# Editing a minibinder against POP5

The target is ribonuclease P/MRP protein subunit POP5 from Fabales: MVGFKNRYMVMEVFLNPNRDQVAVAPIILTRSNVTAAIKDSILLNFGECGLGSALGAFQVKYVNSDTNLCVIRTSREDHQKVWCAITMITNIASYPVIFNMLDLSGSIKACKTAALKCEESKFEQFKLLLGDRLSPDDTKRMNKNIENIKILEH

The starting design is a 93-residue minibinder: QREAERRLERFLDRMVDFFLDLFEDLEENFGKGGSIEELIERFAEIIQEFKEIFREFFEENGGEDEDIRQALFEELREIAREFRKFFRRIRRR

Predicted complex (target, then binder):
């Protein structure tokens, strides 16, 4: 069997749970700011050579700003370096965070299955938390994000 | 609550001691000709294991307690900072 060239990481991002201790509003995660934070960490910890080798396959493929779930692609060869760099992230911009990996897979199919399971669980928790405050727009947005996972490609 | 805080403090002290001992062992092994790639691989695995252990402790002892969640969040960030310091020190050698 041909070995998988890529690794897909399903990550969750924890934000500061005690909002009273944080002077600024919580950050809204996007593919752009997650990408920037990871690239900065790779550069800081592995230098320009480490960043350069990782860039070819590196992509933040998905970010849900409601659940803070991310899907990140890297090459098989660079995945431990990228995972290490992500683990060392303590801020996105100036906002305190920590990343946790929920799944590591070699195929996009396995990644999508794991990401869908995580999002469905997080969405049920989100619905319980909001209760009557859950809007039809919230539901439409979450359903769109689920469809965006289903159409992910290499 | 006061007992839960004492259990958390003891847990964190043991985790910090284990982590620092592990860094010392890795530094000795790297100084004896270990590769940077092997070091990266080992660190990533160890840190993921620490995060899993912290999550398990959190679920057993403080899932809804905001003070315990905050203490775990900050301790994980401190471990990440110590990992960065160690990693940069090794790269300068």
């Amino acid at each position: 069997m041909v070995g998988f060239k890529n690794r897909y990481m399903v990550m969750e991002v924890f934000l500061n749970p005690n909002r009273d201790q944080v002077a600024v509003a919580p950050i809204i995660l996007t593919r752009s700011n997650v990408t920037a934070a990871i690239k900065d960490s790779i550069l800081l910890n592995f230098g320009e050579c480490g960043l350069g080798s990782a860039l070819g396959a590196f992509q933040v493929k998905y970010v849900n700003s409601d659940t803070n779930l991310c899907v990140i692609r890297t090459s098989r060869e660079d995945h431990q370096k990228v995972w290490c760099a992500i683990t060392m992230i303590t801020n996105i911009a100036s906002y305190p965070v920590i990343f946790n990996m929920l799944d590591l897979s070699g195929s996009i199919k396995a990644c999508k299955t794991a990401a869908l399971k995580c999002e469905e669980s997080k969405f049920e928790q989100f619905k319980l938390l909001l209760g009557d405050r859950l809007s039809p727009d919230d539901t439409k947005r979450m359903n769109k994000n689920i469809e965006n996972i289903k159409i992910l490609e290499h | 609550q006061r007992e839960a805080e004492r259990r958390l403090e003891r847990f964190l002290d043991r985790m910090v001691d284990f982590f620092l001992d592990l860094f010392e062992d890795l530094e000795e092994n790297f100084g004896k000709g270990g590769s940077i790639e092997e070091l990266i691989e080992r660190f990533a695995e160890i840190i993921q294991e620490f995060k899993e252990i912290f999550r398990e402790f959190f679920e057993e002892n403080g899932g809804e307690d905001e003070d315990i969640r905050q203490a775990l969040f900050e301790e994980l960030r401190e471990i990440a900072r110590e990992f960065r310091k160690f990693f940069r020190r090794i790269r300068r050698r």

All structures and binding changes described here are computer predictions, and none was measured in the lab.

1. What does E66F, in the binder's third helix, do? The candidate ranks about level with the starting design. Glu66 only grazes target Asn18 and Arg19, whereas phenylalanine rests against Pro17 and Asn18. The added contact with this loop brings no net gain, so the parent sequence, the best design so far, stays unchanged.

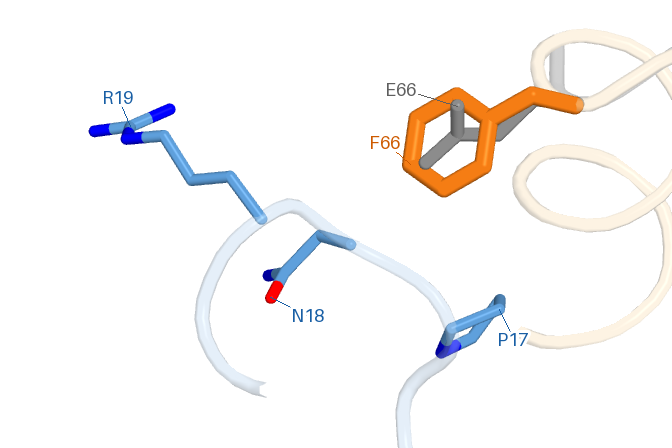
E66F is shown near target Pro17, Asn18 and Arg19, with the old side chain gray, the new one orange and target residues blue. Each close-up shows one of several predicted models, with close polar atoms joined by dashes; the text follows the consensus of the predictions, so the two can differ.

2. How does A44K/K51R, in the second helix, fare? It ranks far lower and is dropped. In the parent sequence, Ala44 lies against target Trp83 and Lys51 hydrogen-bonds to the backbone of target Phe99. The candidate has no reliable placement, so its contacts cannot be read. A charge beside the tryptophan may be costly, but this comparison alone cannot separate the edits.

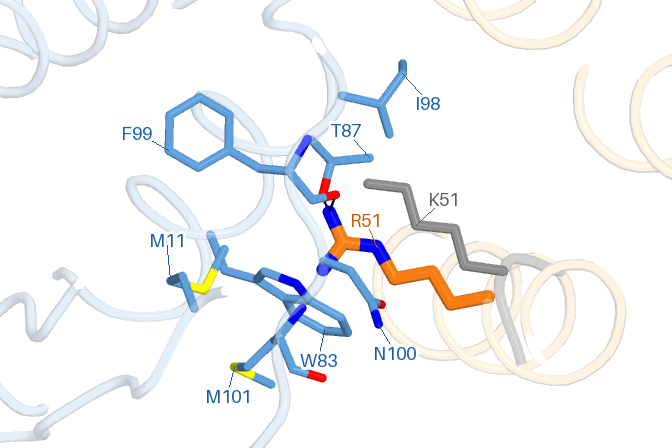
K51R is shown with target residues including Ile98, Phe99 and Asn100.

3. What about A44L/K51R? This is a better predicted binder and becomes the parent sequence. Leu44 reaches target Gln80 and Cys84 as well as Trp83, while Arg51 keeps the hydrogen bond to Phe99. Only position 44 differs from the previous candidate, so leucine clearly suits it better than lysine, probably by covering a largely nonpolar helix surface. Whether K51R adds anything is unresolved.

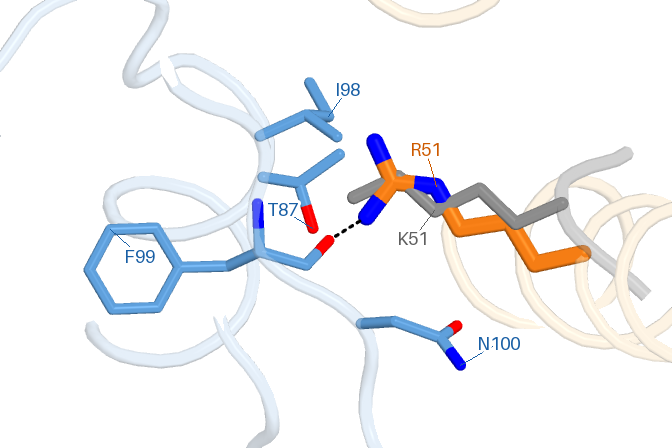
K51R is shown beside target Thr87, Ile98, Phe99 and Asn100.

4. How does R55M/D67Q/R84I, spanning the second and third helices, compare? It ranks lower, and the parent sequence stands. Met55 meets target Phe14, where Arg55 had no lasting contact, and position 67 stays off the target. Ile84 still touches target Met88 but cannot make the hydrogen bonds of Arg84 to Thr90 and the Met88 backbone. Their loss is a plausible cause, though the edits are not tested separately.

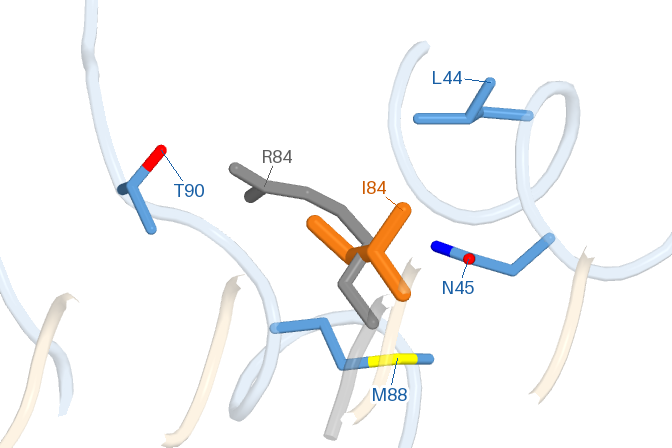
R84I is shown with target Leu44, Asn45, Met88 and Thr90.

5. What happens with L44W/R55H/Q70G? The result is a much poorer predicted binder and is set aside. In the parent sequence, binder Leu44 fits against target Gln80, Trp83 and Cys84, Gln70 hydrogen-bonds to target Asn16, and Arg55 has no steady partner. The model cannot place the candidate with confidence. Tryptophan may be too bulky, or glycine may loosen the third helix, but neither can be singled out.

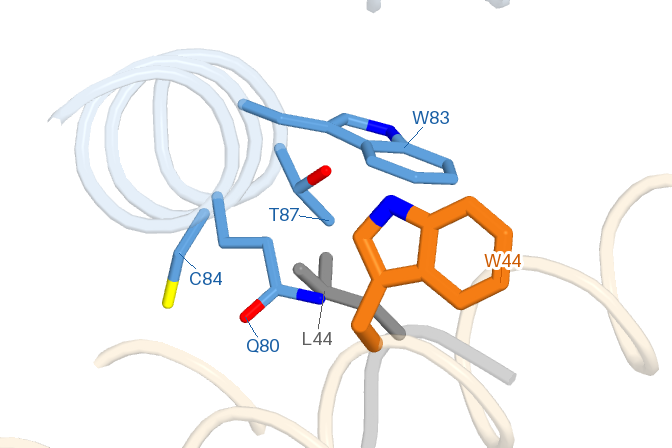
L44W is laid onto the earlier design's pose, beside target Gln80, Trp83, Cys84 and Thr87.

6. Where does L44K/E66L/R91Q land? It ranks far worse and is not kept. Lys44 retains target Trp83 but gives up Gln80 and Cys84, while Leu66 settles against Pro17. Gln91, near the binder's end, hydrogen-bonds to the backbone of target Asn45, but lacks the packing of Arg91 there and its bond to the backbone of target Leu44. Lysine at binder position 44 has now appeared in two large drops, making it the leading suspect.

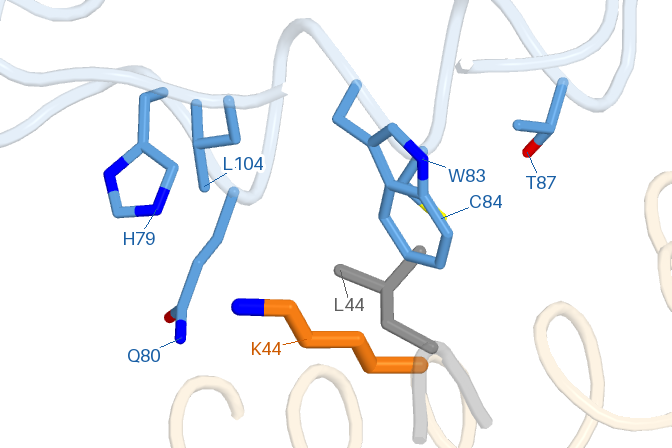
L44K is shown among target residues including Gln80, Trp83, Cys84 and Thr87.

7. Does Q70V, in the third helix, make a difference? The ranking hardly moves, and Gln70 stays. Valine trades a hydrogen bond to target Asn16 for packing against Pro17 and Asn18. This loop appears to accept either polar or nonpolar contact from position 70.

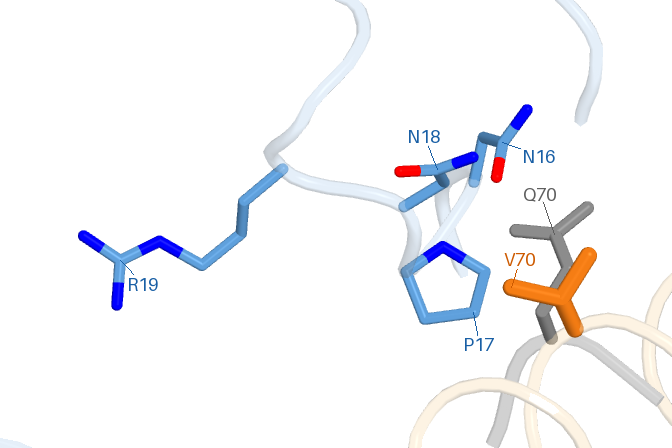
Q70V is shown beside target Asn16, Pro17, Asn18 and Arg19.

8. What comes of E37D, in the second helix? It ranks on a par with the parent sequence, which is retained. Glu37 has no stable target contact, while the shorter aspartate forms a salt bridge with target Lys81. Exposed charge pairs often contribute little because water competes for both partners, which may be the case here.

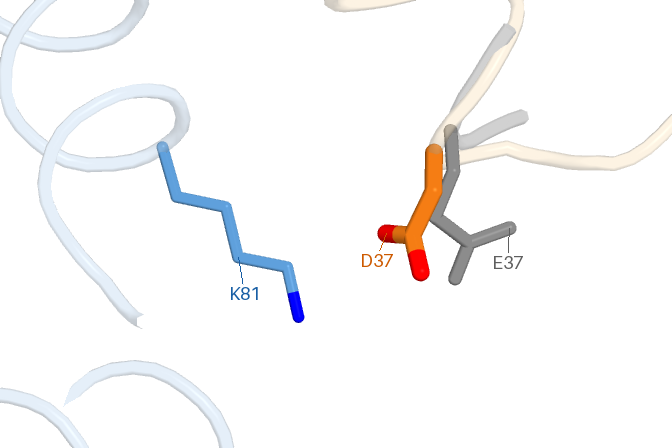
E37D is shown with target Lys81.

9. And E66R? The candidate ranks higher and is carried forward. The contacts do not explain why: Glu66 brushes target Pro17 and Arg19, and Arg66 merely brushes Pro17 and Asn18. A positive charge might suit the nearby target Asp20, though no salt bridge is seen. Simply removing the negative charge seems insufficient, since phenylalanine brought no gain earlier.

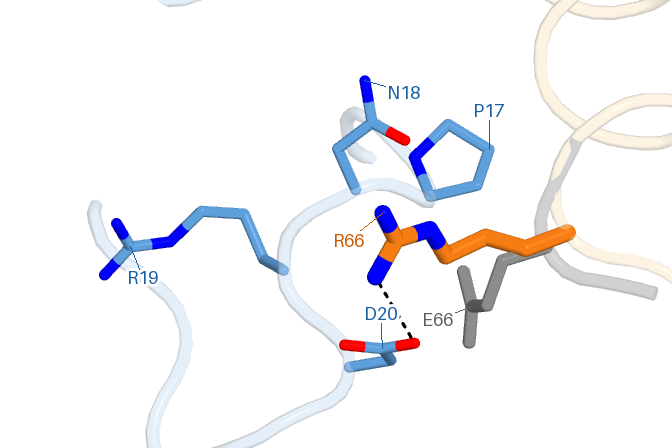
E66R is shown near target Pro17, Asn18, Arg19 and Asp20.

10. What is the effect of I40M, in the second helix? It makes a poorer predicted binder, so Ile40 remains. Both side chains touch target Phe46 and Cys84, but methionine exchanges Gln80 for Lys81. The compact, branched isoleucine probably fits this patch more snugly than a long, flexible chain, even though both are hydrophobic.

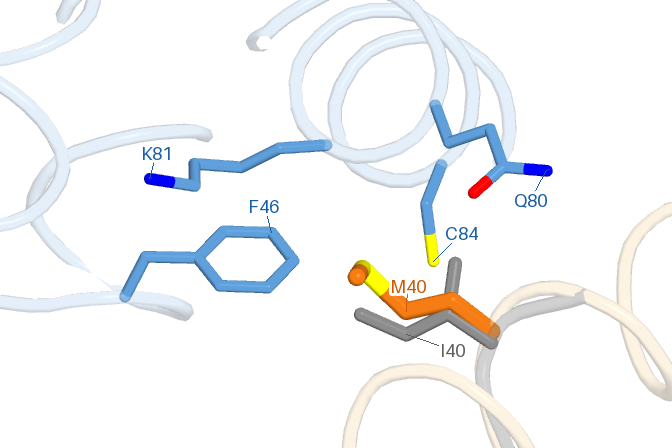
I40M is shown against target Phe46, Gln80, Lys81 and Cys84.

11. How does the design respond to F87R, late in the third helix? It ranks far lower, and the edit is discarded. Phe87 nestles against target Asn45, Phe46 and Met88, whereas the arginine version yields no trustworthy pose. This single edit shows that the position matters, most likely because a charged chain cannot replace an aromatic ring on this mostly hydrophobic surface.

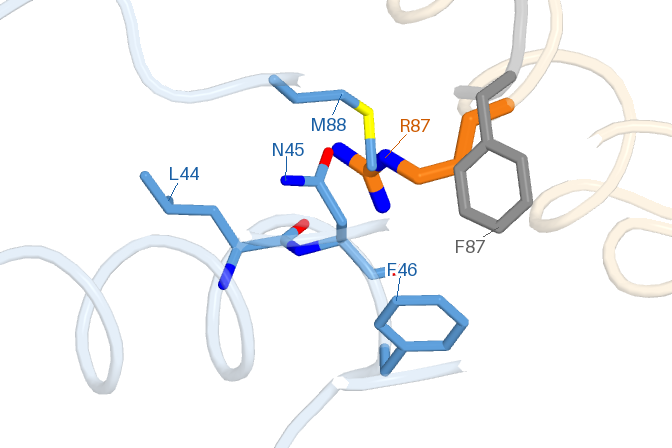
F87R is laid onto the earlier design's pose, next to target Leu44, Asn45, Phe46 and Met88.

12. What do the edits F30L/L72Y/L76R do together? They rank better, and all three enter the parent sequence. Position 30, in the first helix, makes no steady target contact before or after. In the third helix, Leu72 also had none, but Tyr72 lies against target Phe14 and Ile98 and hydrogen-bonds to Asn100. Arg76 preserves leucine's contact with Ile98 and adds hydrogen bonds to the backbones of Thr87 and Phe99. Both new side chains combine a nonpolar body with a polar tip, which plausibly suits these target strands, but the credit cannot be divided.

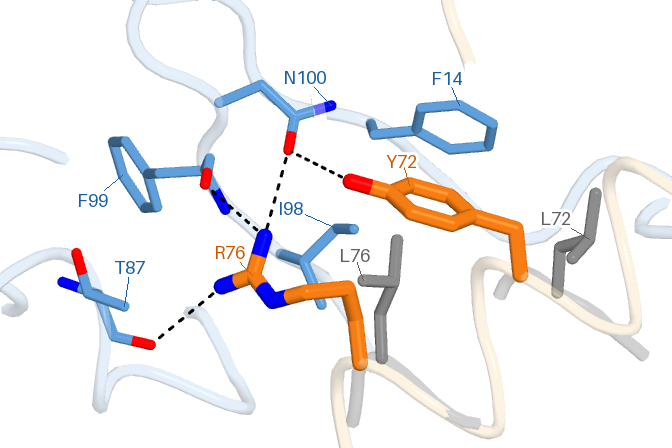
L76R and L72Y are shown with target Phe14, Thr87, Ile98, Phe99 and Asn100.

13. Does R88N, near the end of the third helix, change matters? It ranks much the same and is not adopted. Arg88 hydrogen-bonds to target Asn45, while the shorter asparagine scarcely reaches that residue or target Leu44. The bond looks dispensable, as does the one from binder Arg84 to target Thr90, which also disappears.

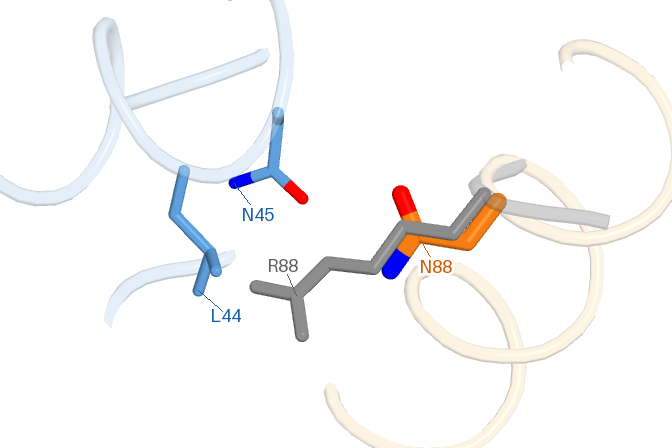
R88N is shown near target Leu44 and Asn45.

14. What follows from E41N/L44Q, in the second helix? This candidate ranks worse, leaving the parent sequence in place. Asn41 hydrogen-bonds to target Gln80, which Glu41 simply leaned on. Gln44 hydrogen-bonds to Trp83 and Thr87 and still packs against Trp83, but loses leucine's contact with Gln80 and Cys84. Binder Ile40 and Ile47 lose packing too. The new bonds apparently fail to repay the lost nonpolar contact, although either edit could be responsible.

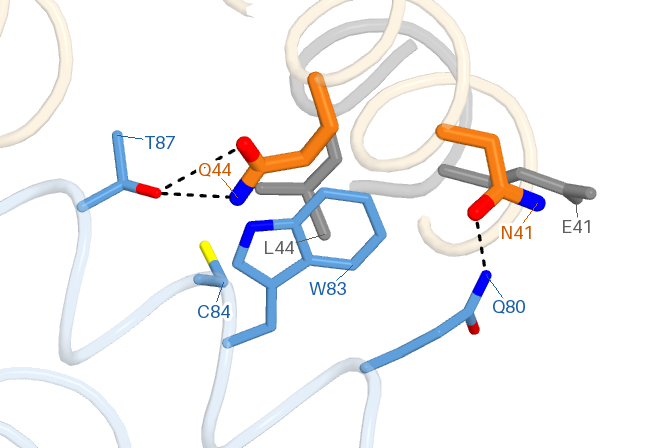
L44Q and E41N are shown with target Gln80, Trp83, Cys84 and Thr87.

15. How does E37D/E56R, also in the second helix, perform? Its rank is essentially unchanged, and neither edit is kept. Either acid at position 37 only skims target Gln80, and the earlier salt bridge to Lys81 does not recur. Position 56 stays clear of the target with either charge. Binder Arg51 loses a salt bridge with target Glu12, at no evident net cost.

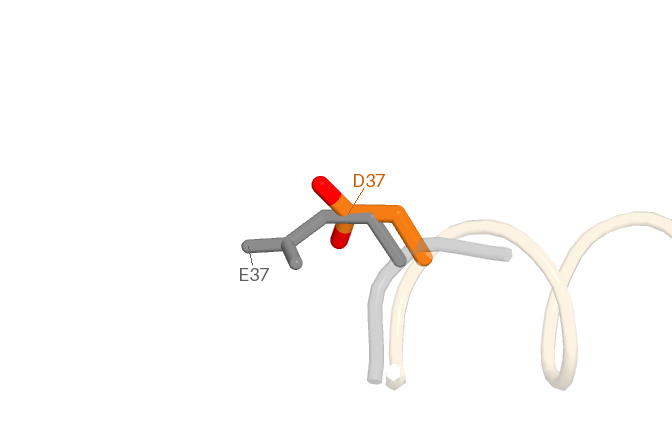
E37D is shown with no target residue close enough to be drawn.

16. What does R77I, in the third helix, bring? It ranks about even with the parent sequence, so Arg77 stays. Arginine hydrogen-bonds to target Asn91 and the Thr90 backbone while lying against Thr90, Pro96 and Ile98. Isoleucine keeps only the packing on Thr90 and Ile98, and binder Arg76 loses its bond to Thr87. Nonpolar contact therefore seems to be enough at position 77.

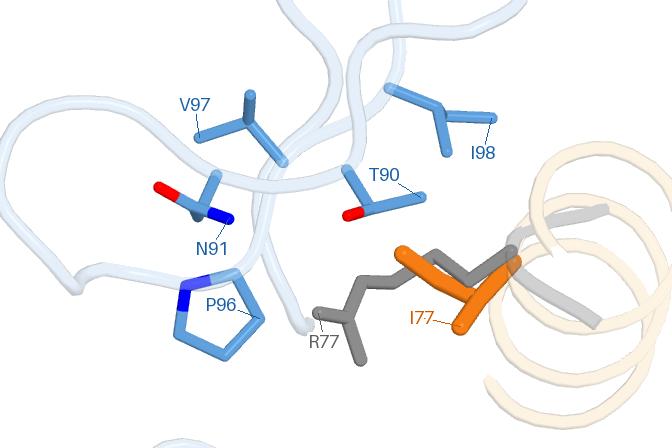
R77I is shown beside target Thr90, Asn91, Pro96, Val97 and Ile98.

The best design overall is candidate 12, which carries F30L/A44L/K51R/E66R/L72Y/L76R. It ranks far higher than the starting design, and its interface is predicted with confidence.

Its sequence is: QREAERRLERFLDRMVDFFLDLFEDLEENLGKGGSIEELIERFLEIIQEFREIFREFFEENGGEDRDIRQAYFEERREIAREFRKFFRRIRRR

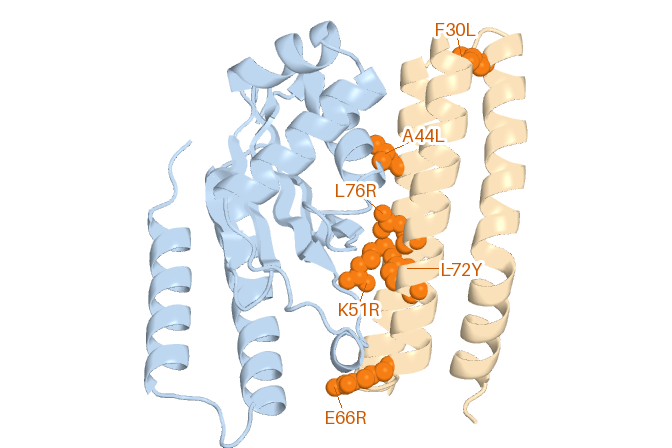
The whole final complex is shown with the target pale blue, the binder pale orange and the side chains that differ from the start as orange spheres.

The predictions favor a binder whose second and third helices cover the target's helical patch around Phe46, Trp83, Cys84 and Met88 with well-fitted hydrophobic side chains. That means isoleucine at binder position 40, leucine at 44 and phenylalanine at 87. They disfavor Met40 and Arg87, and every candidate with lysine, glutamine or tryptophan at 44 ranks lower, though always alongside other edits.

Along the target's strands, the predictions favor Tyr72 and Arg76, introduced together with Leu30, which pair packing on Ile98 with hydrogen bonds. Binder Phe73 spreads across target Phe14, Pro17 and Pro96 to Ile98, but is never varied. Arginine is preferred at 66 for unclear reasons, and it may be worth keeping at 84, where it bonds to the Met88 backbone. Binder positions 37, 56, 70, 77 and 88 tolerate the edits tried, so an extra hydrogen bond or salt bridge there is not by itself a sign of stronger predicted binding.